Mutating an antibody Fv against a KH domain

The target was the KH domain of heterogeneous nuclear RNP K-like protein 2 from Vanderwaltozyma polyspora.

Target sequence: IINIRVLVTRAQCSAIIGTKGDRIKSLIENRGVRMIASNQTLPDSDERLLEIQGTSMAITKVLEDI

Starting Fv, numbered sequentially along each of its chains, VH and VL: VH: QVQLVQSGAEVKKPGASVKVSCKASGYTFTSYSMNWVRQATGQGLEWMGWIQPENGLTGYAQKFQGRVTMTRNTSISTAYMELSSLRSEDTAVYYCARGILRYLPYGLDYWGQGTTVTVSS VL: QSVLTQPPSVSAAPGQKVTISCSGSSSDFERFDASWYQQLPGTAPKLLIYDDDKRPSGIPDRFSGSKSGTSATLGITGLQTGDEADYYCGTDNIYNSSPFVFGGGTKLTVL

Backbone model:
Amino acid sequence: IINIRVLVTRAQCSAIIGTKGDRIKSLIENRGVRMIASNQTLPDSDERLLEIQGTSMAITKVLEDI
Amino acid sequence: QVQLVQSGAEVKKPGASVKVSCKASGYTFTSYSMNWVRQATGQGLEWMGWIQPENGLTGYAQKFQGRVTMTRNTSISTAYMELSSLRSEDTAVYYCARGILRYLPYGLDYWGQGTTVTVSS
Amino acid sequence: QSVLTQPPSVSAAPGQKVTISCSGSSSDFERFDASWYQQLPGTAPKLLIYDDDKRPSGIPDRFSGSKSGTSATLGITGLQTGDEADYYCGTDNIYNSSPFVFGGGTKLTVL
């Protein structure tokens, strides 16, 4: 089990989450990971922190999908 | 046929720890998330956290971060919640509750009978 | 962290209809998938509604759910004295650090 942090723009984060959260739910259920999106952008940025926890294999698959 | 059976009532002193167990039967333990919820007398439900039984990943409500540990033993289909540094305000009924999804803390469809934890000096 | 607001109490006569509201914060990427729970006195809670409007097997159709924006509503028609209970909404924020929260609860009195 490892934890990675990825910087994503507000637009990228919205695309990953999808309509009413459908895409992020599918990513979590299909890959067996935990995903956490920061509530706020980083200071002076439109980027947000996306945290992904899981096995290295599961995280790699999620990163390929997003 | 789905059943969640919790360990018996506990009386603890402030500063101690308590570990509550929740034995699942009637379903595939690793296919559903397991959640812990507490309720003080006359108060509302308070979600404490959850565990994904298949992989052991957990998530805790901020209020309990640093004091709660959730674990499981898949060979005996049992989930555990341990709360440390107990205070009188931790006096409550503690429930385990199954979620309808494998990896998400959602749709708490079956609940244990509750375990009363009393913290008194 | 998320807060779900419910009225503290509601009341209605047997046979009548009642609704219970549950209001959350708006979000850029947060979402309310509302679920509703009934807790009869002295018992563990019971799931009534999930995915905003779906009933588990065994829940009668006089219990209904709906959602609009960041507000969810539980509807109960044909009220019975046995419906007197506390009702909680719950929502998942599956991509948040605290992925689940309950509302404060609503006491339903059937007069």

All structures and binding effects here were computed rather than measured, and may be mistaken.

The first candidate, VL p.Ala34Val in CDR-L1, was predicted to bind about as well as the start, which remained the running best. Neither side chain made steady contact with the target. Elsewhere, VL Tyr95 lost its packing on target Ile24 and its backbone hydrogen bond with target Ala37, at no evident cost.

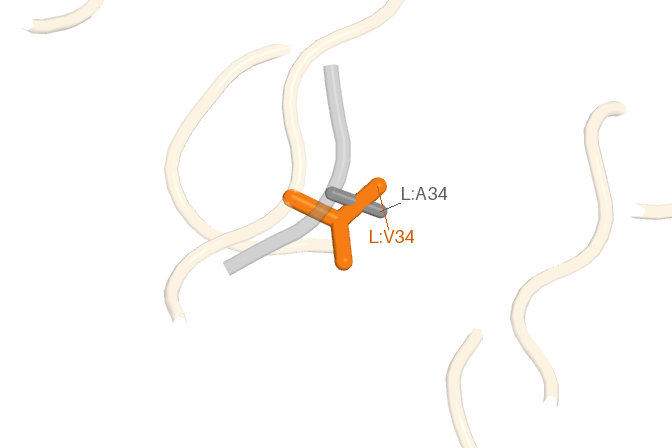
VL p.Ala34Val is shown with the old side chain gray and the new one orange; target residues, blue in close-ups, are too distant to appear here. The close-ups each come from a single predicted structure, whose polar contacts are dashed; only those that persist from model to model count as bonds in the text.

Pairing VL p.Arg31Glu with VL p.Asp33Gln in CDR-L1 left predicted binding unchanged, and neither was kept. VL Arg31 had packed against target Lys20 and hydrogen-bonded to its backbone, whereas the glutamate made a backbone hydrogen bond with target Gly21. Removing the arginine took a positive charge away from target Lys25, but removing the aspartate broke a salt bridge to that same lysine. The effects may have cancelled.

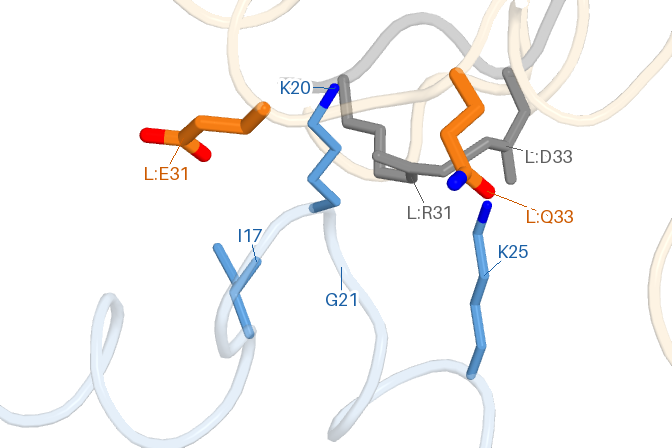
VL p.Arg31Glu and p.Asp33Gln are shown with target Ile17, Lys20, Gly21 and Lys25.

VL p.Glu30Asp, also in CDR-L1, made no difference to predicted binding and was set aside. The glutamate had no steady partner, and the shorter aspartate, with the same charge, only grazed target Lys20.

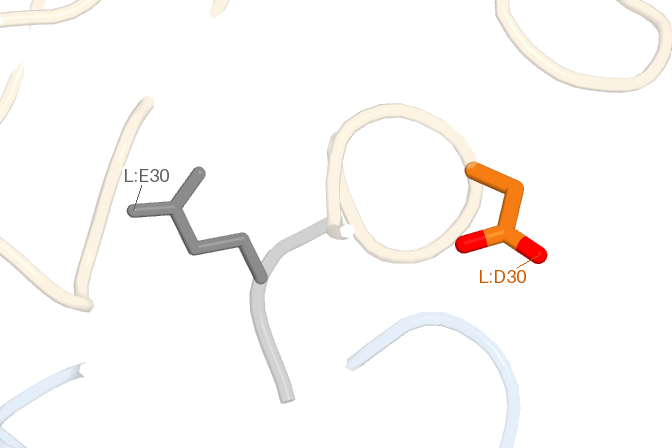
VL p.Glu30Asp is shown with the old binder laid onto the new pose.

With VH p.Leu101Arg and VH p.Arg102Lys in CDR-H3, the Fv was predicted to bind better and became the running best. VH Arg101 packed against the target's helical Glu29 as the leucine had, while VH Lys102 turned a glancing contact with Glu29 into a backbone hydrogen bond. Extra positive charge near an acidic residue plausibly helped, though neither mutation was tested alone. Other contacts shifted too: VH Leu57 reached target Val33, VL Arg31 engaged target Ile17 and Lys25, and VL Tyr95 let go of target Ile24 and Ala37.

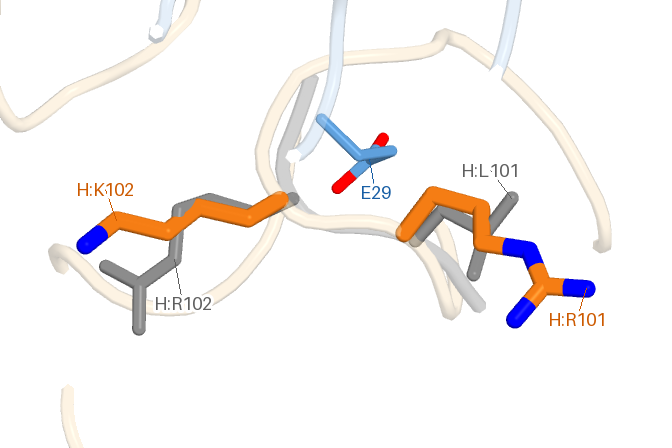
VH p.Leu101Arg and p.Arg102Lys are shown beside target Glu29.

The candidate carrying VL p.Tyr95Phe in CDR-L3 was predicted to bind much like the running best and did not replace it. The ring still lay against target Ile17 and Asn39 and now met Ala37 too, suggesting that the tyrosine hydroxyl was dispensable.

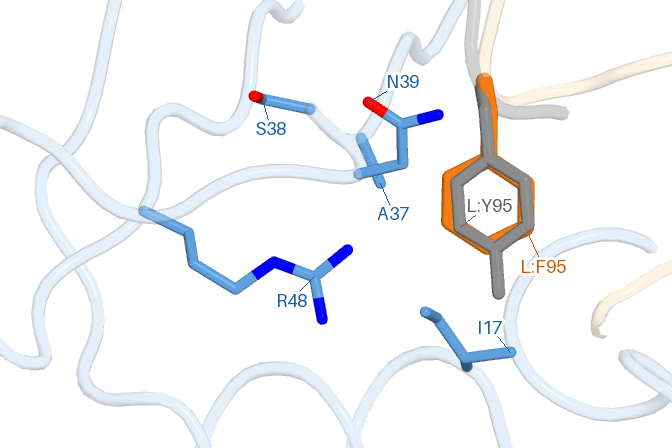
VL p.Tyr95Phe is shown among target Ile17, Ala37, Ser38, Asn39 and Arg48.

Predicted binding held level with VL p.Ser97Pro in CDR-L3, so serine stayed. Both residues made a backbone hydrogen bond to Arg34 on a target strand, an interaction that apparently tolerated proline's rigid ring.

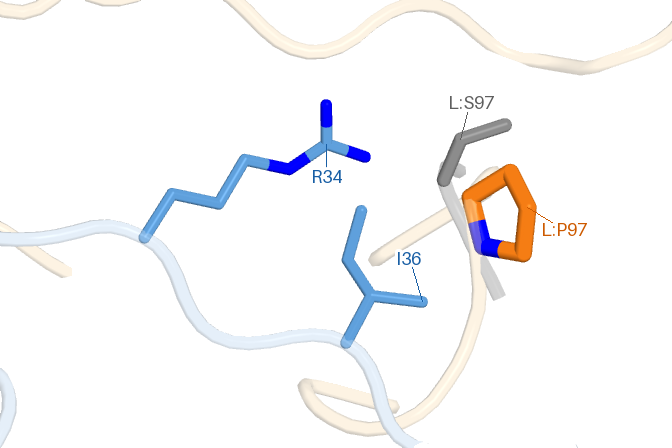
VL p.Ser97Pro is shown with target Arg34 and Ile36.

Combining VL p.Arg31Tyr with VL p.Tyr95Phe gave a candidate predicted to bind better, and both were carried forward. VL Tyr31 preserved the packing on target Ile17 and Lys20 and the backbone hydrogen bond to Lys25. VL Phe95 again added target Ala37, and VL Asp28 gained a hydrogen bond to target Asn39. Since the phenylalanine alone had changed little, the gain pointed to the tyrosine, by itself or through the pairing. A neutral aromatic ring may suit a patch of isoleucine and lysines better than another positive charge does.

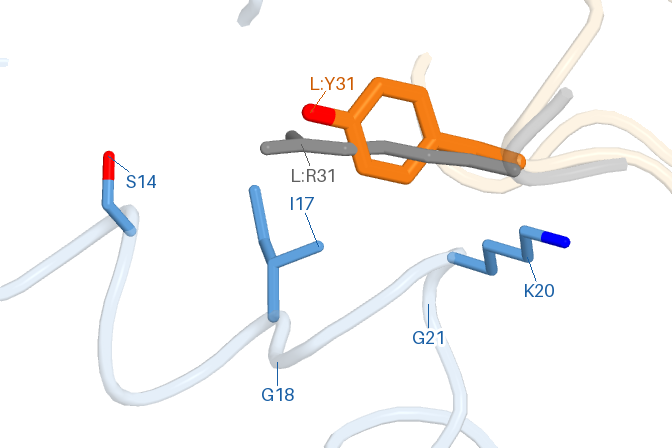
VL p.Arg31Tyr is shown with target Ser14, Ile17, Gly18, Lys20 and Gly21.

VL p.Ser98Asn in CDR-L3 was predicted to bind no differently and was dropped. The serine had only brushed target Arg34, and the asparagine found no lasting contact, so little was at stake.

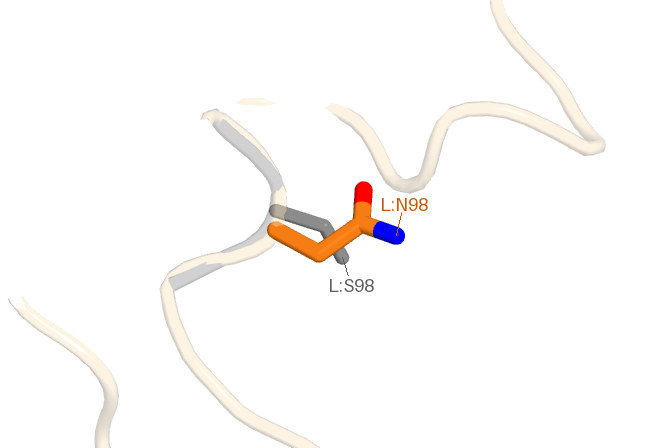
VL p.Ser98Asn is shown with no target residue in range.

A candidate with VH p.Leu57Gln in CDR-H2 and VL p.Tyr31Gln was predicted to bind far worse, and the running best stood. VH Leu57 had rested on target Ile1, Val33 and Gln53, and VL Tyr31 on target Ile17 and Lys20. Polar glutamines may have weakened both patches, but the candidate could not be placed reliably on the target, leaving its contacts and each mutation's share unknown.

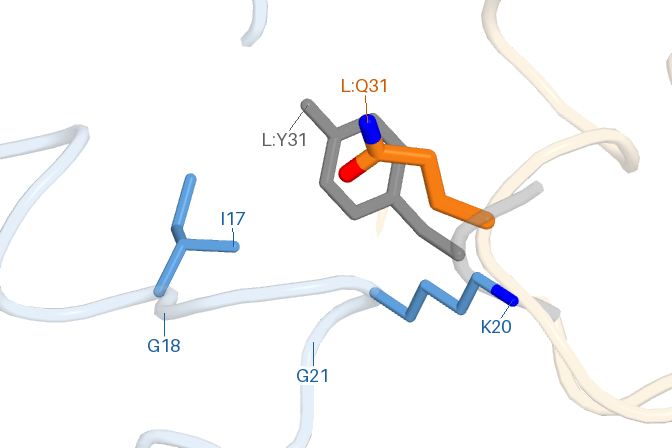
VL p.Tyr31Gln is shown laid onto the earlier design's pose, with target Ile17, Gly18, Lys20 and Gly21.

After VL p.Phe32Met in CDR-L1, the design was predicted to bind better and took over as the running best. Both the ring and the flexible methionine only skimmed target Lys25, so direct contacts did not explain the gain. VL Ile94 newly packed against target Ile17, which suggested an indirect effect on the neighbouring loop.

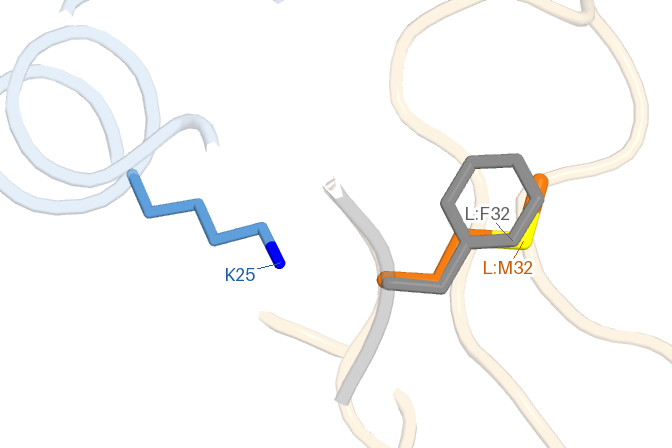
VL p.Phe32Met is shown near target Lys25.

Together, VH p.Tyr103Met in CDR-H3 and VL p.Ser97Glu left predicted binding about the same and were not adopted. The methionine kept the tyrosine's contacts with target Ile28, Glu29 and Gly32 and added Val33. The glutamate retained the backbone bond to target Arg34 and reached Ile36, but sat near the like-charged target Glu51. VH Thr58 gained a backbone bond to target Arg34 while VL Ile94 lost target Ile17, so gains and losses may have balanced.

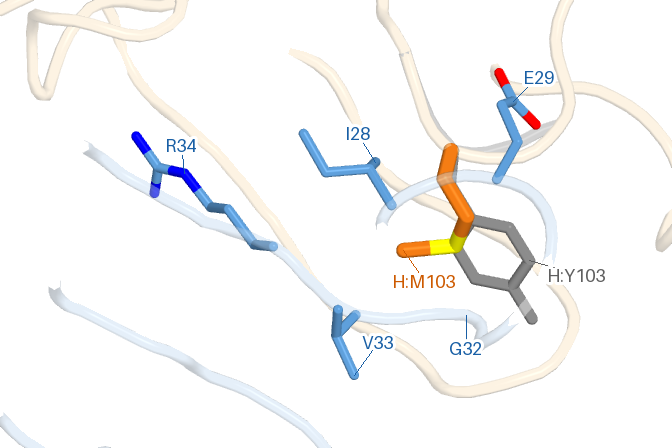
VH p.Tyr103Met is shown with target Ile28, Glu29, Gly32, Val33 and Arg34.

On its own, VH p.Leu57Lys was predicted to bind far worse and was discarded. The leucine had nestled against target Ile1, Val33, Arg34 and Gln53, whereas the lysine offered just a hydrogen bond to Gln53. VH Leu104 also lost its hold on target Glu29. A charged side chain is costly to bury, and the new bond probably could not replace the hydrophobic packing.

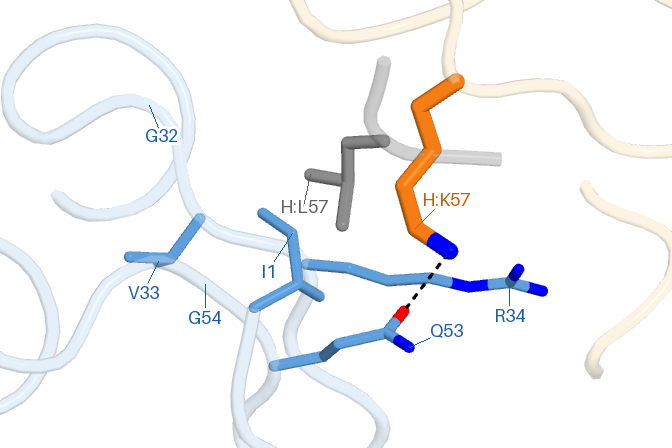
VH p.Leu57Lys is shown with target Ile1, Gly32, Val33, Arg34, Gln53 and Gly54.

When VH p.Leu57Gln was joined by VL p.Ile94Met in CDR-L3, the candidate was predicted to bind far worse, and neither was retained. The glutamine made only faint contact with target Arg34, Gln53 and Gly54. The methionine kept target Ile24, Lys25 and the backbone bond with Ala37 but lost Ile17. Given the lysine result, loss of the leucine's packing was the likelier cause, although the methionine may have contributed.

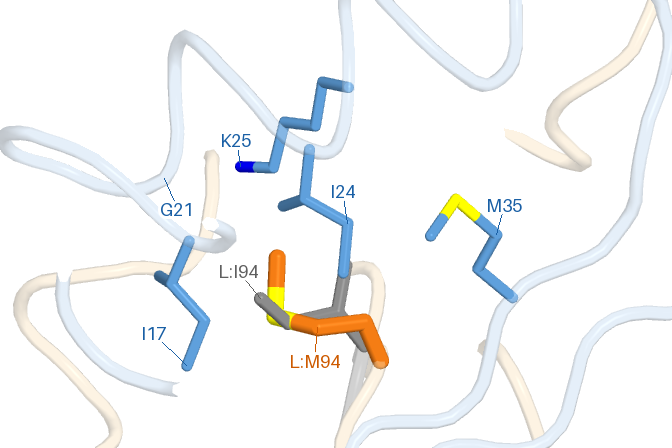
VL p.Ile94Met is shown with target Ile17, Gly21, Ile24, Lys25 and Met35.

VL p.Ile94Phe with VL p.Ser97Glu was predicted to bind about as well as the running best, which stayed in place. The larger ring kept the isoleucine's contacts and added target Gly21, but neighbouring VL Phe95 came away from target Ile17 and Ala37, perhaps through crowding. The glutamate again held the backbone bond to target Arg34 while lying near target Glu51.

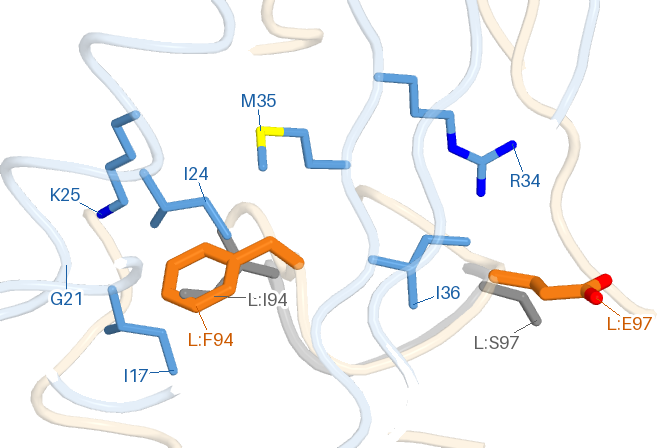
VL p.Ile94Phe and p.Ser97Glu are shown with target residues including Ile17, Gly21, Ile24, Lys25 and Arg34.

In CDR-H1, VH p.Ser33Gly produced a candidate predicted to bind better, and it became the running best. Neither residue touched the target steadily, so the contacts offered no explanation. Glycine frees space and permits more backbone conformations, which might have helped the loops settle.

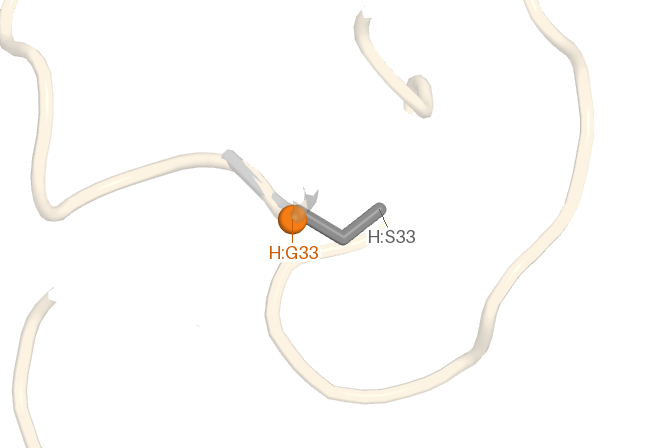
VH p.Ser33Gly is shown without any nearby target residue.

VH p.Lys102Arg and VL p.Ser97Arg brought no change in predicted binding and were left out. The restored VH arginine kept the backbone bond to target Glu29. The VL arginine kept the one to target Arg34, packed against Ile36 and formed a salt bridge with Glu51. Surface salt bridges often yield little because both charges must shed water, which may have applied here.

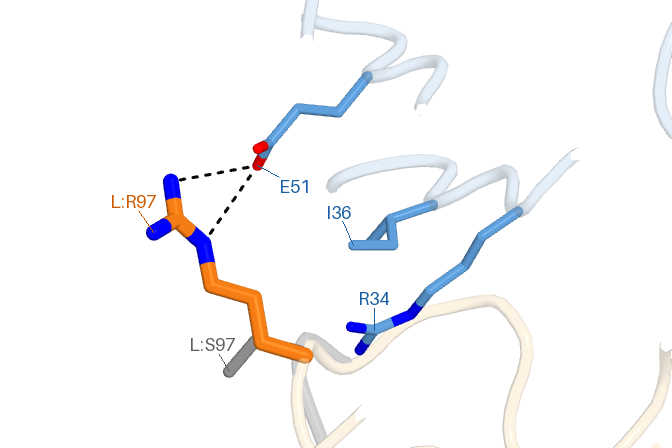
VL p.Ser97Arg is shown with target Arg34, Ile36 and Glu51.

With VH p.Thr58Asn in CDR-H2, the Fv was predicted to bind much as before, so threonine remained. Both small polar residues made only marginal contact with target Arg34 and Gln53.

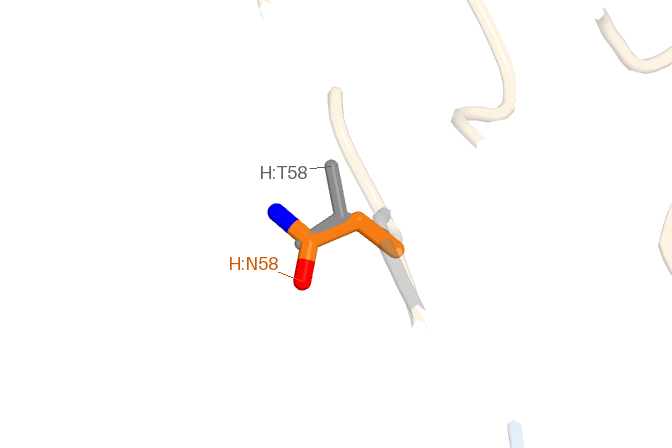
VH p.Thr58Asn is shown with no target residue close enough to draw.

The overall best design carried VH p.Ser33Gly, p.Leu101Arg and p.Arg102Lys with VL p.Arg31Tyr, p.Phe32Met and p.Tyr95Phe. It was predicted to bind far better than the start, with moderate confidence in the modelled interface.

Final sequence: VH: QVQLVQSGAEVKKPGASVKVSCKASGYTFTSYGMNWVRQATGQGLEWMGWIQPENGLTGYAQKFQGRVTMTRNTSISTAYMELSSLRSEDTAVYYCARGIRKYLPYGLDYWGQGTTVTVSS VL: QSVLTQPPSVSAAPGQKVTISCSGSSSDFEYMDASWYQQLPGTAPKLLIYDDDKRPSGIPDRFSGSKSGTSATLGITGLQTGDEADYYCGTDNIFNSSPFVFGGGTKLTVL

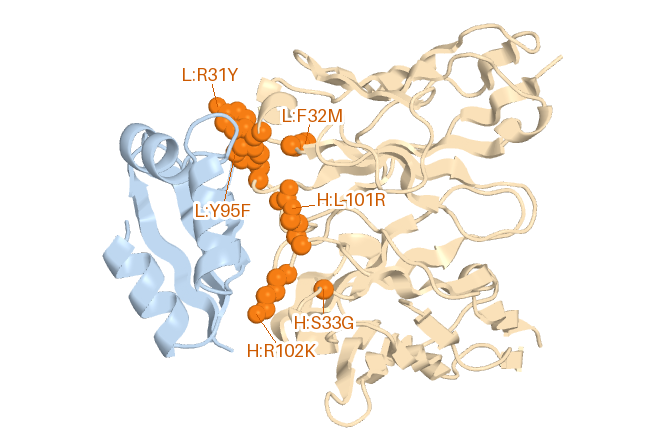
The whole final complex is shown with the target pale blue, the binder pale orange and the side chains that differ from the start as orange spheres.

Taken together, the predictions favored hydrophobic packing edged by polar contacts. The clearest preference was for leucine at VH 57, against target Ile1, Val33, Arg34 and Gln53. In CDR-H3, the bulky VH Tyr103 and Leu104 covered target Ile28 and Glu29, beside a favored basic pair at VH 101 and 102. Target Ile17 gathered VL Tyr31, Ile94 and Phe95, suggesting aromatic or hydrophobic side chains at those positions. VL Asp33 and Asp92 supplied acidic partners for target Lys25, although the former had proved replaceable when VL Arg31 was mutated with it. Methionine at VL 32 and glycine at VH 33 were also favored, despite little or no direct contact.

The predictions argued most strongly against a polar or charged residue at VH 57, since every candidate with glutamine or lysine there was expected to bind far worse. They gave little reason to pursue the substitutions tried at VL 30, 34 and 98 or VH 58, or extra side-chain contacts at VL 97, whose backbone hydrogen bond survived every replacement.